Interviewer: The target is the N-terminal domain of a Streptomyces resolvase.

Target sequence: MLLGYCRTSTADQNPDHQIDALLRNGVDRDNIHVDGASGAKASRPKLDLVMQLMREGDTLKVTRLDRLSRSVLHLVTLGADLRERGIGLHVIEQGIDTTTPPKLTPDQAELTQQLYGAREKTVQQIADMLNVPRFTVYGHLDRDKTVPRQPKKTAAAKP

Starting minibinder: SFLYFLFHLVINLGMSEKNAREAYQIAKNNGYSDKTILEVAQEEKDDGYEEFFDIMERVVKAQ

Folding the sequences together gives this model.
Amino acid sequence: MLLGYCRTSTADQNPDHQIDALLRNGVDRDNIHVDGASGAKASRPKLDLVMQLMREGDTLKVTRLDRLSRSVLHLVTLGADLRERGIGLHVIEQGIDTTTPPKLTPDQAELTQQLYGAREKTVQQIADMLNVPRFTVYGHLDRDKTVPRQPKKTAAAKP
Amino acid sequence: SFLYFLFHLVINLGMSEKNAREAYQIAKNNGYSDKTILEVAQEEKDDGYEEFFDIMERVVKAQ
């Protein structure tokens, strides 16, 4: 099931753009939940409700990350919680989509690591060449604690 | 990977020193060295996110 979340601010209290984007992305209007600007009360009861309603195989859709939170820590924590629960996250305007299956073939993944490791292409250039989102390319790179200089052309490491 | 995801949260949420400092702490708590953090930040600079690199470098050096 697809669930949508919108939040308005005191500066922009019109959710129509967000609602329209969610509708275009397949979210039924009845599954779109809106929190208003509640200045003195920083509560988000509709976000809390959505987080309780979601189940494994569901996808949460928002237009931008700052609809969910302006805290990096909160977003990382929320992202980890959704992943552990098997719930997808789609940030429509920012190209974040954890529900998309890996789009790189084993050969494309190997080429990605090879081009990146040889410093021939940036992540954005590789994404453009393969016509995939940057996050798909990132999912096939193992740079964190391994040697990025001379990779052995391996499949993506499991976490 | 996690570090790229973390940095792109900052890039998309807002490239402020507050957000960069939070991301730095999260990366350190997950076992990433300052060297690795700056190397990944340099990759974002090469992709055109020069402001993000400048902010992250300042945060790392302020430790």
């Amino acid at each position: 099931m697809l669930l949508g979340y919108c939040r308005t601010s005191t500066a922009d209290q019109n959710p129509d753009h967000q609602i329209d984007a969610l509708l275009r992305n397949g979210v039924d209007r009845d599954n779109i939940h809106v929190d208003g600007a509640s200045g003195a009360k920083a509560s988000r009861p509709k976000l809390d409700l959505v987080m309780q309603l979601m189940r494994e195989g569901d996808t949460l859709k928002v237009t931008r990350l700052d609809r969910l939170s302006r805290s990096v820590l909160h977003l990382v924590t929320l992202g980890a919680d959704l992943r552990e629960r098997g719930i997808g996250l789609h940030v429509i305007e920012q190209g974040i989509d954890t529900t998309t299956p890996p789009k790189l073939t084993p050969d494309q993944a190997e080429l990605t690591q090879q081009l990146y490791g040889a410093r021939e292409k940036t992540v954005q250039q590789i994404a453009d060449m393969l016509n995939v989102p940057r996050f798909t390319v990132y999912g096939h790179l193992d740079r964190d604690k391994t040697v990025p200089r001379q990779p052995k052309k391996t499949a993506a490491a499991k976490p | 990977s996690f570090l790229y995801f973390l940095f792109h949260l900052v890039i998309n949420l807002g490239m402020s020193e507050k957000n960069a400092r939070e991301a730095y702490q999260i990366a350190k708590n997950n076992g990433y060295s300052d060297k690795t953090i700056l190397e990944v930040a340099q990759e974002e600079k090469d992709d055109g996110y020069e402001e993000f690199f400048d902010i992250m470098e300042r945060v790392v050096k302020a430790q």

The structures and binding effects discussed here may be plausible, but they are computed rather than measured. What does F2Y/L9N do in the first round?

Designer: Predicted affinity decreases, so the starting design remains the reference, our best so far. Binder Phe2 rests on target Val76, and binder Leu9, in helix 1, sits against target Leu65, Leu75 and Val76. The variant has no reliable pose. Polar asparagine probably suits that greasy patch poorly, though either change could be responsible.

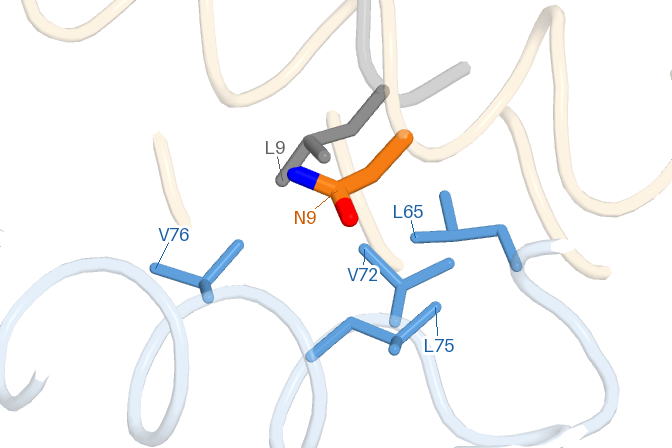
L9N is shown with the old side chain gray, the new one orange, and target Leu65, Val72, Leu75 and Val76 blue. The close-ups each come from a single predicted structure, whose polar contacts are dashed; some don't hold up in repeat predictions, and the text doesn't count them.

Interviewer: What about N12Y/N19W/I26Y?

Designer: That is predicted to weaken binding. Binder Asn12 hydrogen-bonds through its backbone to target Gln94, while binder Asn19 and Ile26, in helix 2, meet target Val72. Large rings may crowd these sites, but the variant's placement is too uncertain to tell.

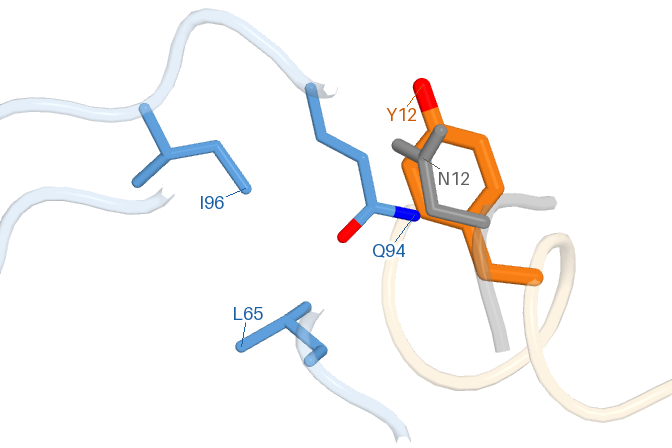
N12Y appears beside target Leu65, Gln94 and Ile96.

Interviewer: And D46T/D47Q, in helix 3?

Designer: Predicted affinity is about the same, and the reference stays. Binder position 46 only grazes the target before and after. Binder Gln47 gains a hydrogen bond to target Arg134, but the pose shifts and binder Glu43 loses its salt bridge to target Arg143. Gain and loss may cancel.

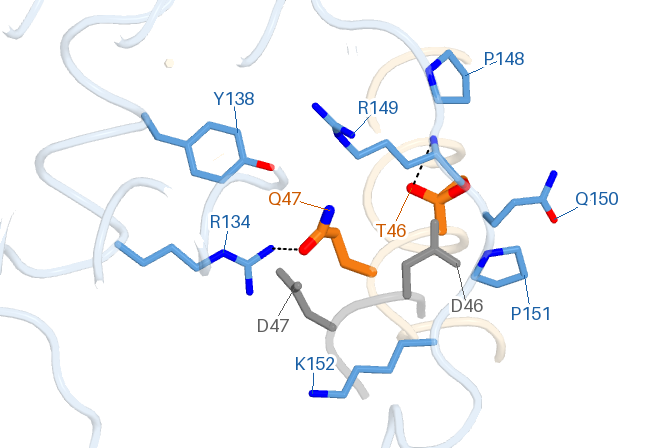
D46T/D47Q is shown with target residues including Arg134, Tyr138 and Pro151.

Interviewer: How does L13K/D47S fare?

Designer: Predicted affinity decreases. Binder Leu13, in helix 1, nestles among target Asp66, Arg70, Val72 and Leu75, whereas binder Asp47 only skims the surface around target Val123. No dependable pose emerges. Burying lysine's charge is a plausible cost, but this round doesn't separate the changes.

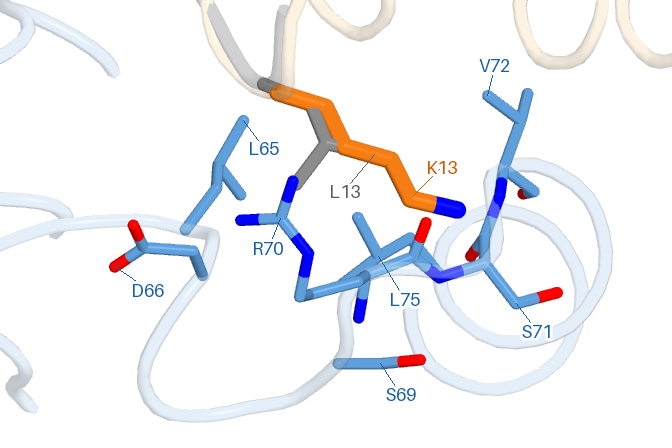
L13K is overlaid on the reference pose near target Asp66, Arg70, Val72 and Leu75.

Interviewer: What happens with F5E?

Designer: It is predicted to strengthen binding, and becomes the reference. Binder Phe5, in helix 1, lies against target Phe135, while Glu5 merely brushes target Arg83. Giving up aromatic packing for so little would ordinarily seem costly, and the contacts don't explain the gain.

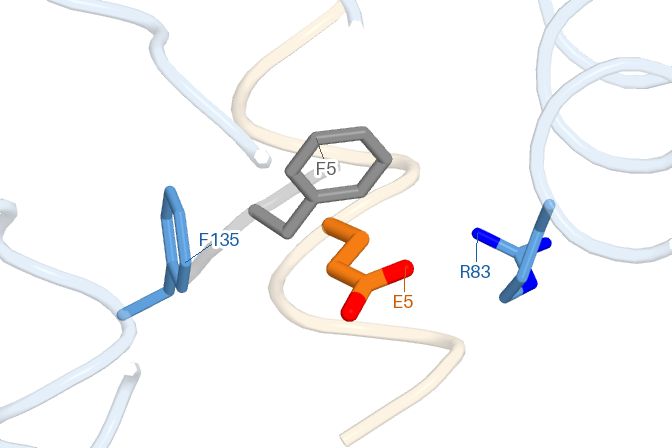
F5E is drawn with target Arg83 and Phe135.

Interviewer: And L13F?

Designer: Predicted affinity decreases sharply. Binder Leu13's contacts around target Val72 and Leu75 give way to an uncertain pose. Phenylalanine is also hydrophobic, so the site seems to care about shape, preferring a branched side chain to a flat ring.

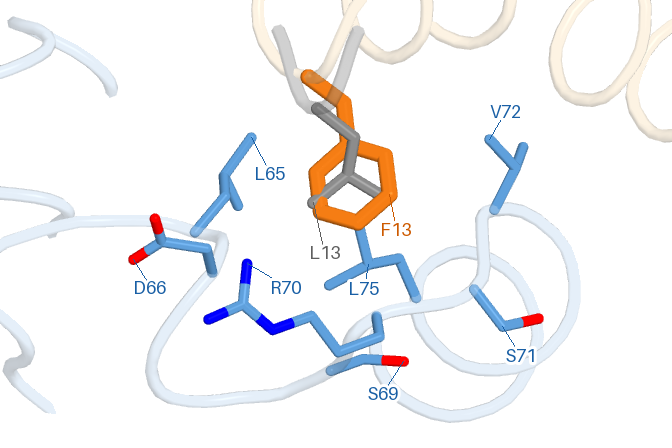
L13F appears among target Leu65, Asp66, Arg70, Val72 and Leu75.

Interviewer: What comes of H8Y/E44F/Y49F?

Designer: Predicted affinity increases, and all three changes carry forward. Binder His8 hydrogen-bonds to target Arg134; Tyr8 instead lies against target Arg134, Phe135 and Tyr138. In helix 3, binder Phe44 trades glutamate's salt bridge with that arginine for packing against target Tyr138. The binder's loop residue Phe49 settles onto the arginine, which Tyr49 scarcely reaches in the preceding reference.

Aromatic rings can pack well against other rings and arginine's flat end, which may explain the result. However, binder Ser1 also gains backbone hydrogen bonds to the target, and no single change can take the credit.

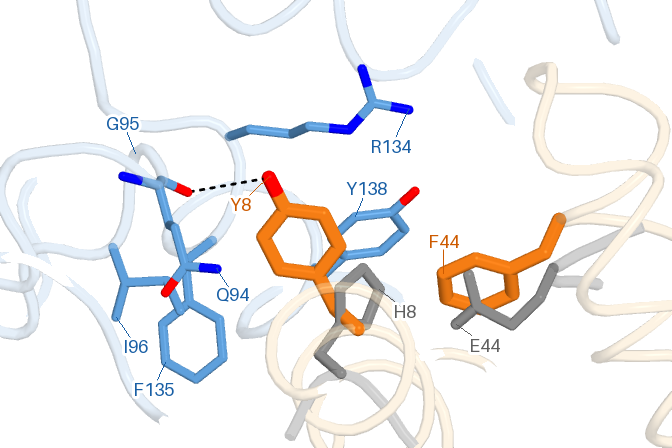
H8Y/E44F is shown with target residues including Arg134, Phe135 and Tyr138.

Interviewer: How about Y8E/N12S/E22W?

Designer: Together they are predicted to weaken binding greatly. They remove binder Tyr8's ring, shorten binder Asn12 beside target Gln94 and Ile96, and replace binder Glu22, which hydrogen-bonds to the backbone of target Val72. With no trustworthy pose, any of these could matter.

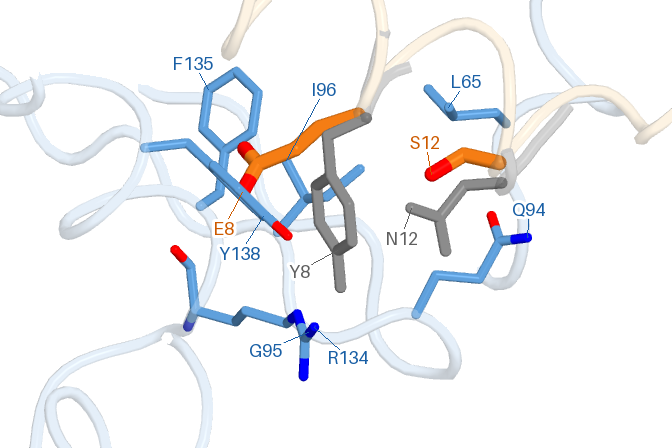
Y8E/N12S is overlaid on the reference pose near target Gln94, Ile96, Arg134, Phe135 and Tyr138.

Interviewer: What does E22L do alone?

Designer: There is a large decrease in predicted affinity, and the binder cannot be placed with confidence. From helix 2, binder Glu22 both touches target Val72 and accepts a hydrogen bond from its backbone. Leucine's side chain could supply packing but not that bond, suggesting the polar interaction is important.

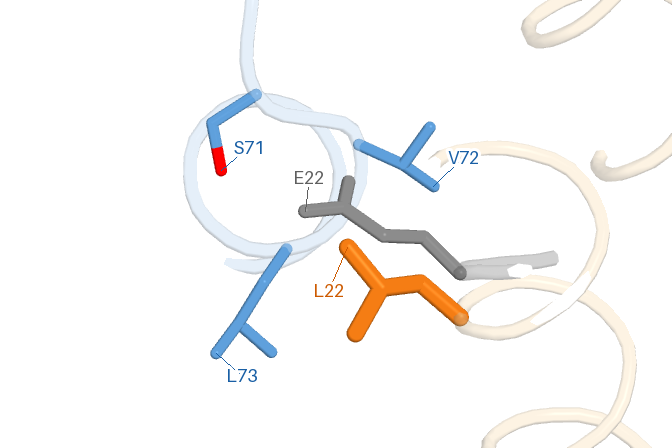
E22L appears beside target Ser71, Val72 and Leu73.

Interviewer: And L9M?

Designer: Predicted affinity hardly moves, so binder Leu9 stays. In this reference it touches target Leu65 and Phe135; methionine keeps the former and exchanges the latter for target Val76. A flexible hydrophobic side chain appears to serve about equally well.

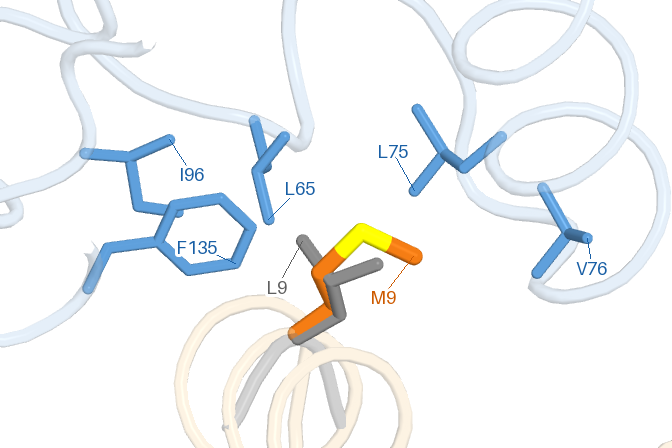
L9M is drawn with target Leu65, Leu75, Val76, Ile96 and Phe135.

Interviewer: What about the reversal F49Y?

Designer: It leaves predicted binding essentially unchanged, and binder Phe49 is kept. Both rings rest on target Arg134, and tyrosine adds a hydrogen bond to it. That bond may only repay the cost of taking the hydroxyl out of water.

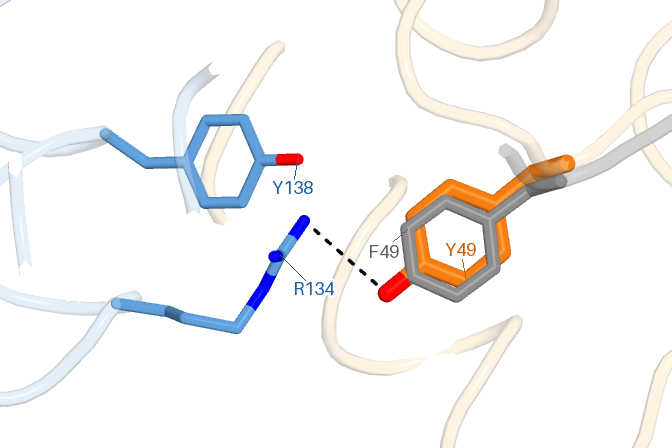
F49Y is shown beside target Arg134 and Tyr138.

Interviewer: How does L13Y/D47E turn out?

Designer: The pair is predicted to weaken binding. Binder Tyr13 retains leucine's neighbours and adds hydrogen bonds to the backbone of target Ser69, Arg70 and Ser71. Binder Glu47 keeps aspartate's links to target Val123 and Arg134 but lacks its hydrogen bond to target Tyr138. Binder Ser1 and Tyr4 also lose contacts. A ring can thus be accommodated at position 13, perhaps at a cost elsewhere, though either change could cause the decline.

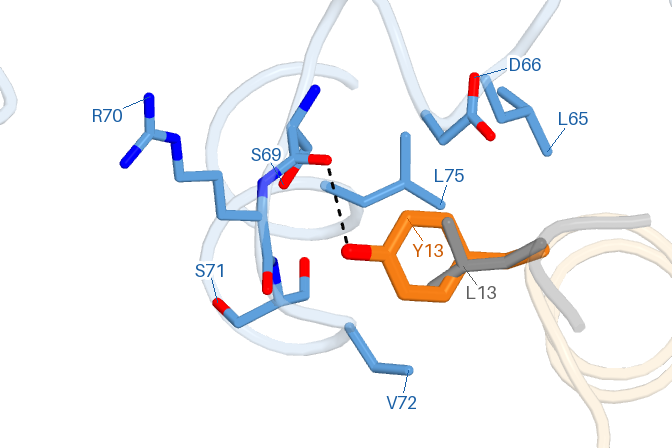
L13Y appears with target residues including Ser69, Arg70, Ser71 and Val72.

Interviewer: And Y8K/L13Y?

Designer: Predicted affinity decreases steeply, with no convincing pose. Binder Leu13 is replaced again, and binder Lys8 would put a positive charge near target Arg134 while removing the ring against target Phe135 and Tyr138. That may add to any cost at position 13.

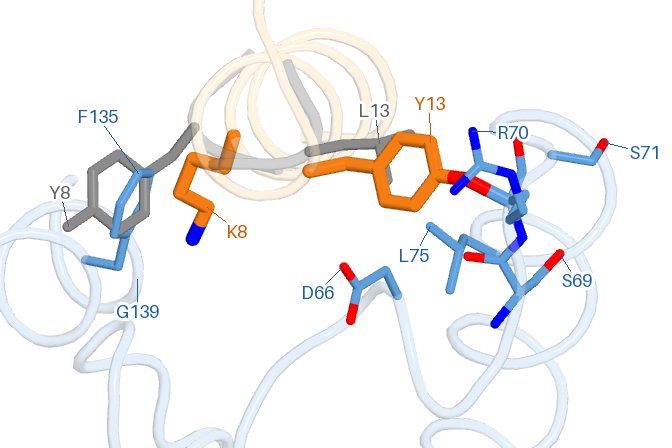
Y8K/L13Y is drawn with target residues including Asp66, Arg70, Leu75 and Phe135.

Interviewer: What does E43D do?

Designer: Predicted affinity holds about level, and the reference stands. Binder Glu43, in helix 3, contacts target Tyr116 and Arg119. Asp43 stays with that tyrosine and forms salt bridges to target Arg143 and Arg149, while binder Tyr4 loses contact with target Tyr116. Either acid seems to suit this arginine-rich area.

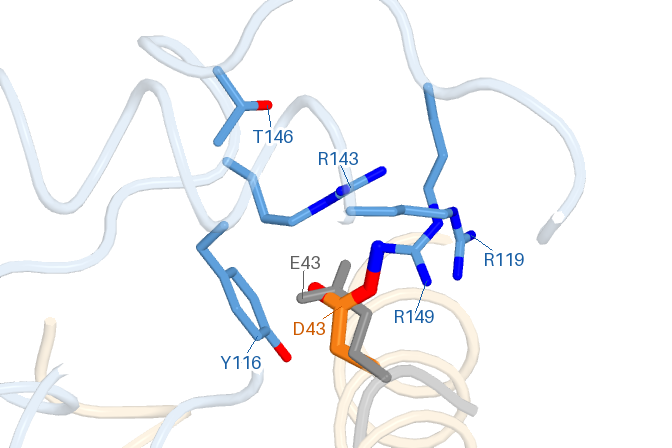
E43D is shown among target Tyr116, Arg119, Arg143, Thr146 and Arg149.

Interviewer: What about N12Q/E50P?

Designer: This pair is predicted to strengthen binding and joins the reference. Binder Gln12 keeps the backbone hydrogen bond to target Gln94 and adds one through its longer side chain, although contact with target Ile96 goes. Binder Glu43 gains a salt bridge to target Arg143. Binder position 50, in a loop, makes no lasting target contact either way, but proline might stiffen that loop, so the credit can't be assigned.

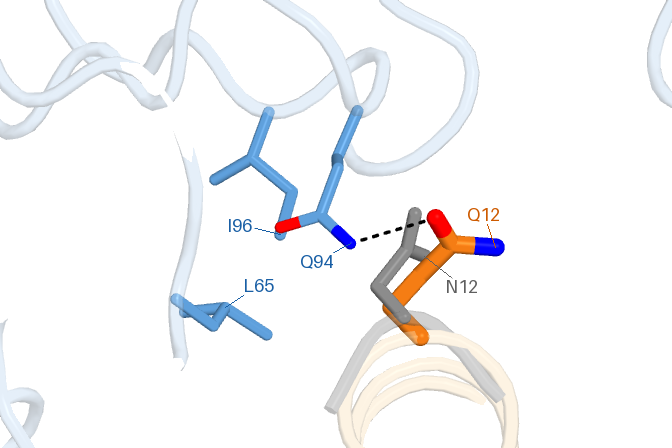
N12Q appears beside target Leu65, Gln94 and Ile96.

Interviewer: And F2N/V10A?

Designer: Predicted affinity increases, and both changes are kept. Where binder Phe2 leans on target Val76, Asn2 hydrogen-bonds to the backbone of target Tyr138 and Leu141, as binder Ser1 loses its bonds to that stretch. Binder Ala10 touches target Val72, as valine does, and binder Lys18 gains a hydrogen bond to the backbone of target Arg70. Asparagine may anchor the opening loop while alanine lets helix 1 settle, but neither is tested alone.

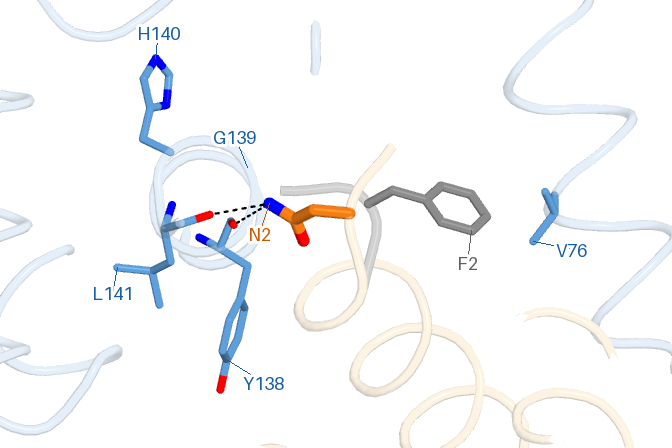
F2N is drawn with target Val76, Tyr138, Gly139, His140 and Leu141.

Interviewer: Which design is best overall?

Designer: The one carrying F2N/F5E/H8Y/V10A/N12Q/E44F/Y49F/E50P. Its predicted binding is far stronger than the starting design's, and its interface is modelled with confidence.

Final sequence: SNLYELFYLAIQLGMSEKNAREAYQIAKNNGYSDKTILEVAQEFKDDGFPEFFDIMERVVKAQ

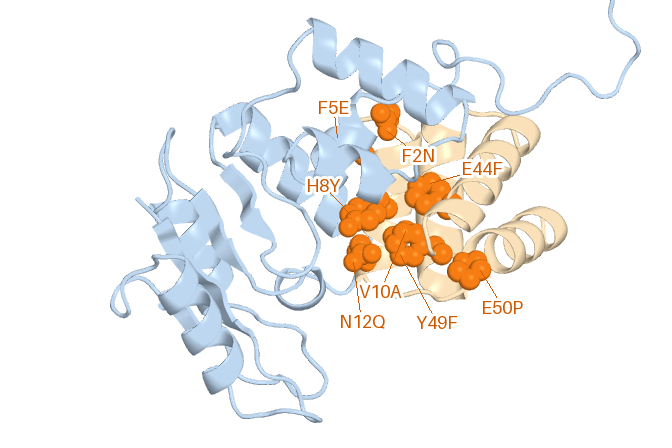
The final complex shows the target pale blue, the binder pale orange, and side chains that differ from the start as orange spheres.

Interviewer: What does this target want from a binder?

Designer: Against target Leu65, Val72 and Leu75, the predictions favor nonaromatic hydrophobic side chains: leucine at binder position 13, and leucine or methionine at 9. Around target Arg134, Phe135 and Tyr138, they favor rings at binder positions 8, 44 and 49, supported as a group, with the hydroxyl at 49 optional.

They also favor well-placed polar groups, most clearly binder Glu22 at the backbone of target Val72. Binder Gln12 reaching target Gln94 and binder Asn2 reaching the target backbone each belong to a favored pair of changes. Either acid serves at binder position 43, and glutamate is preferred to phenylalanine at 5, for unclear reasons.

The predictions argue against replacing binder Leu13 with a ring or a charge, making binder Glu22 hydrophobic, or putting a charge at binder position 8, although only L13F and E22L isolate those costs. Extra hydrogen bonds alone don't reliably increase predicted affinity.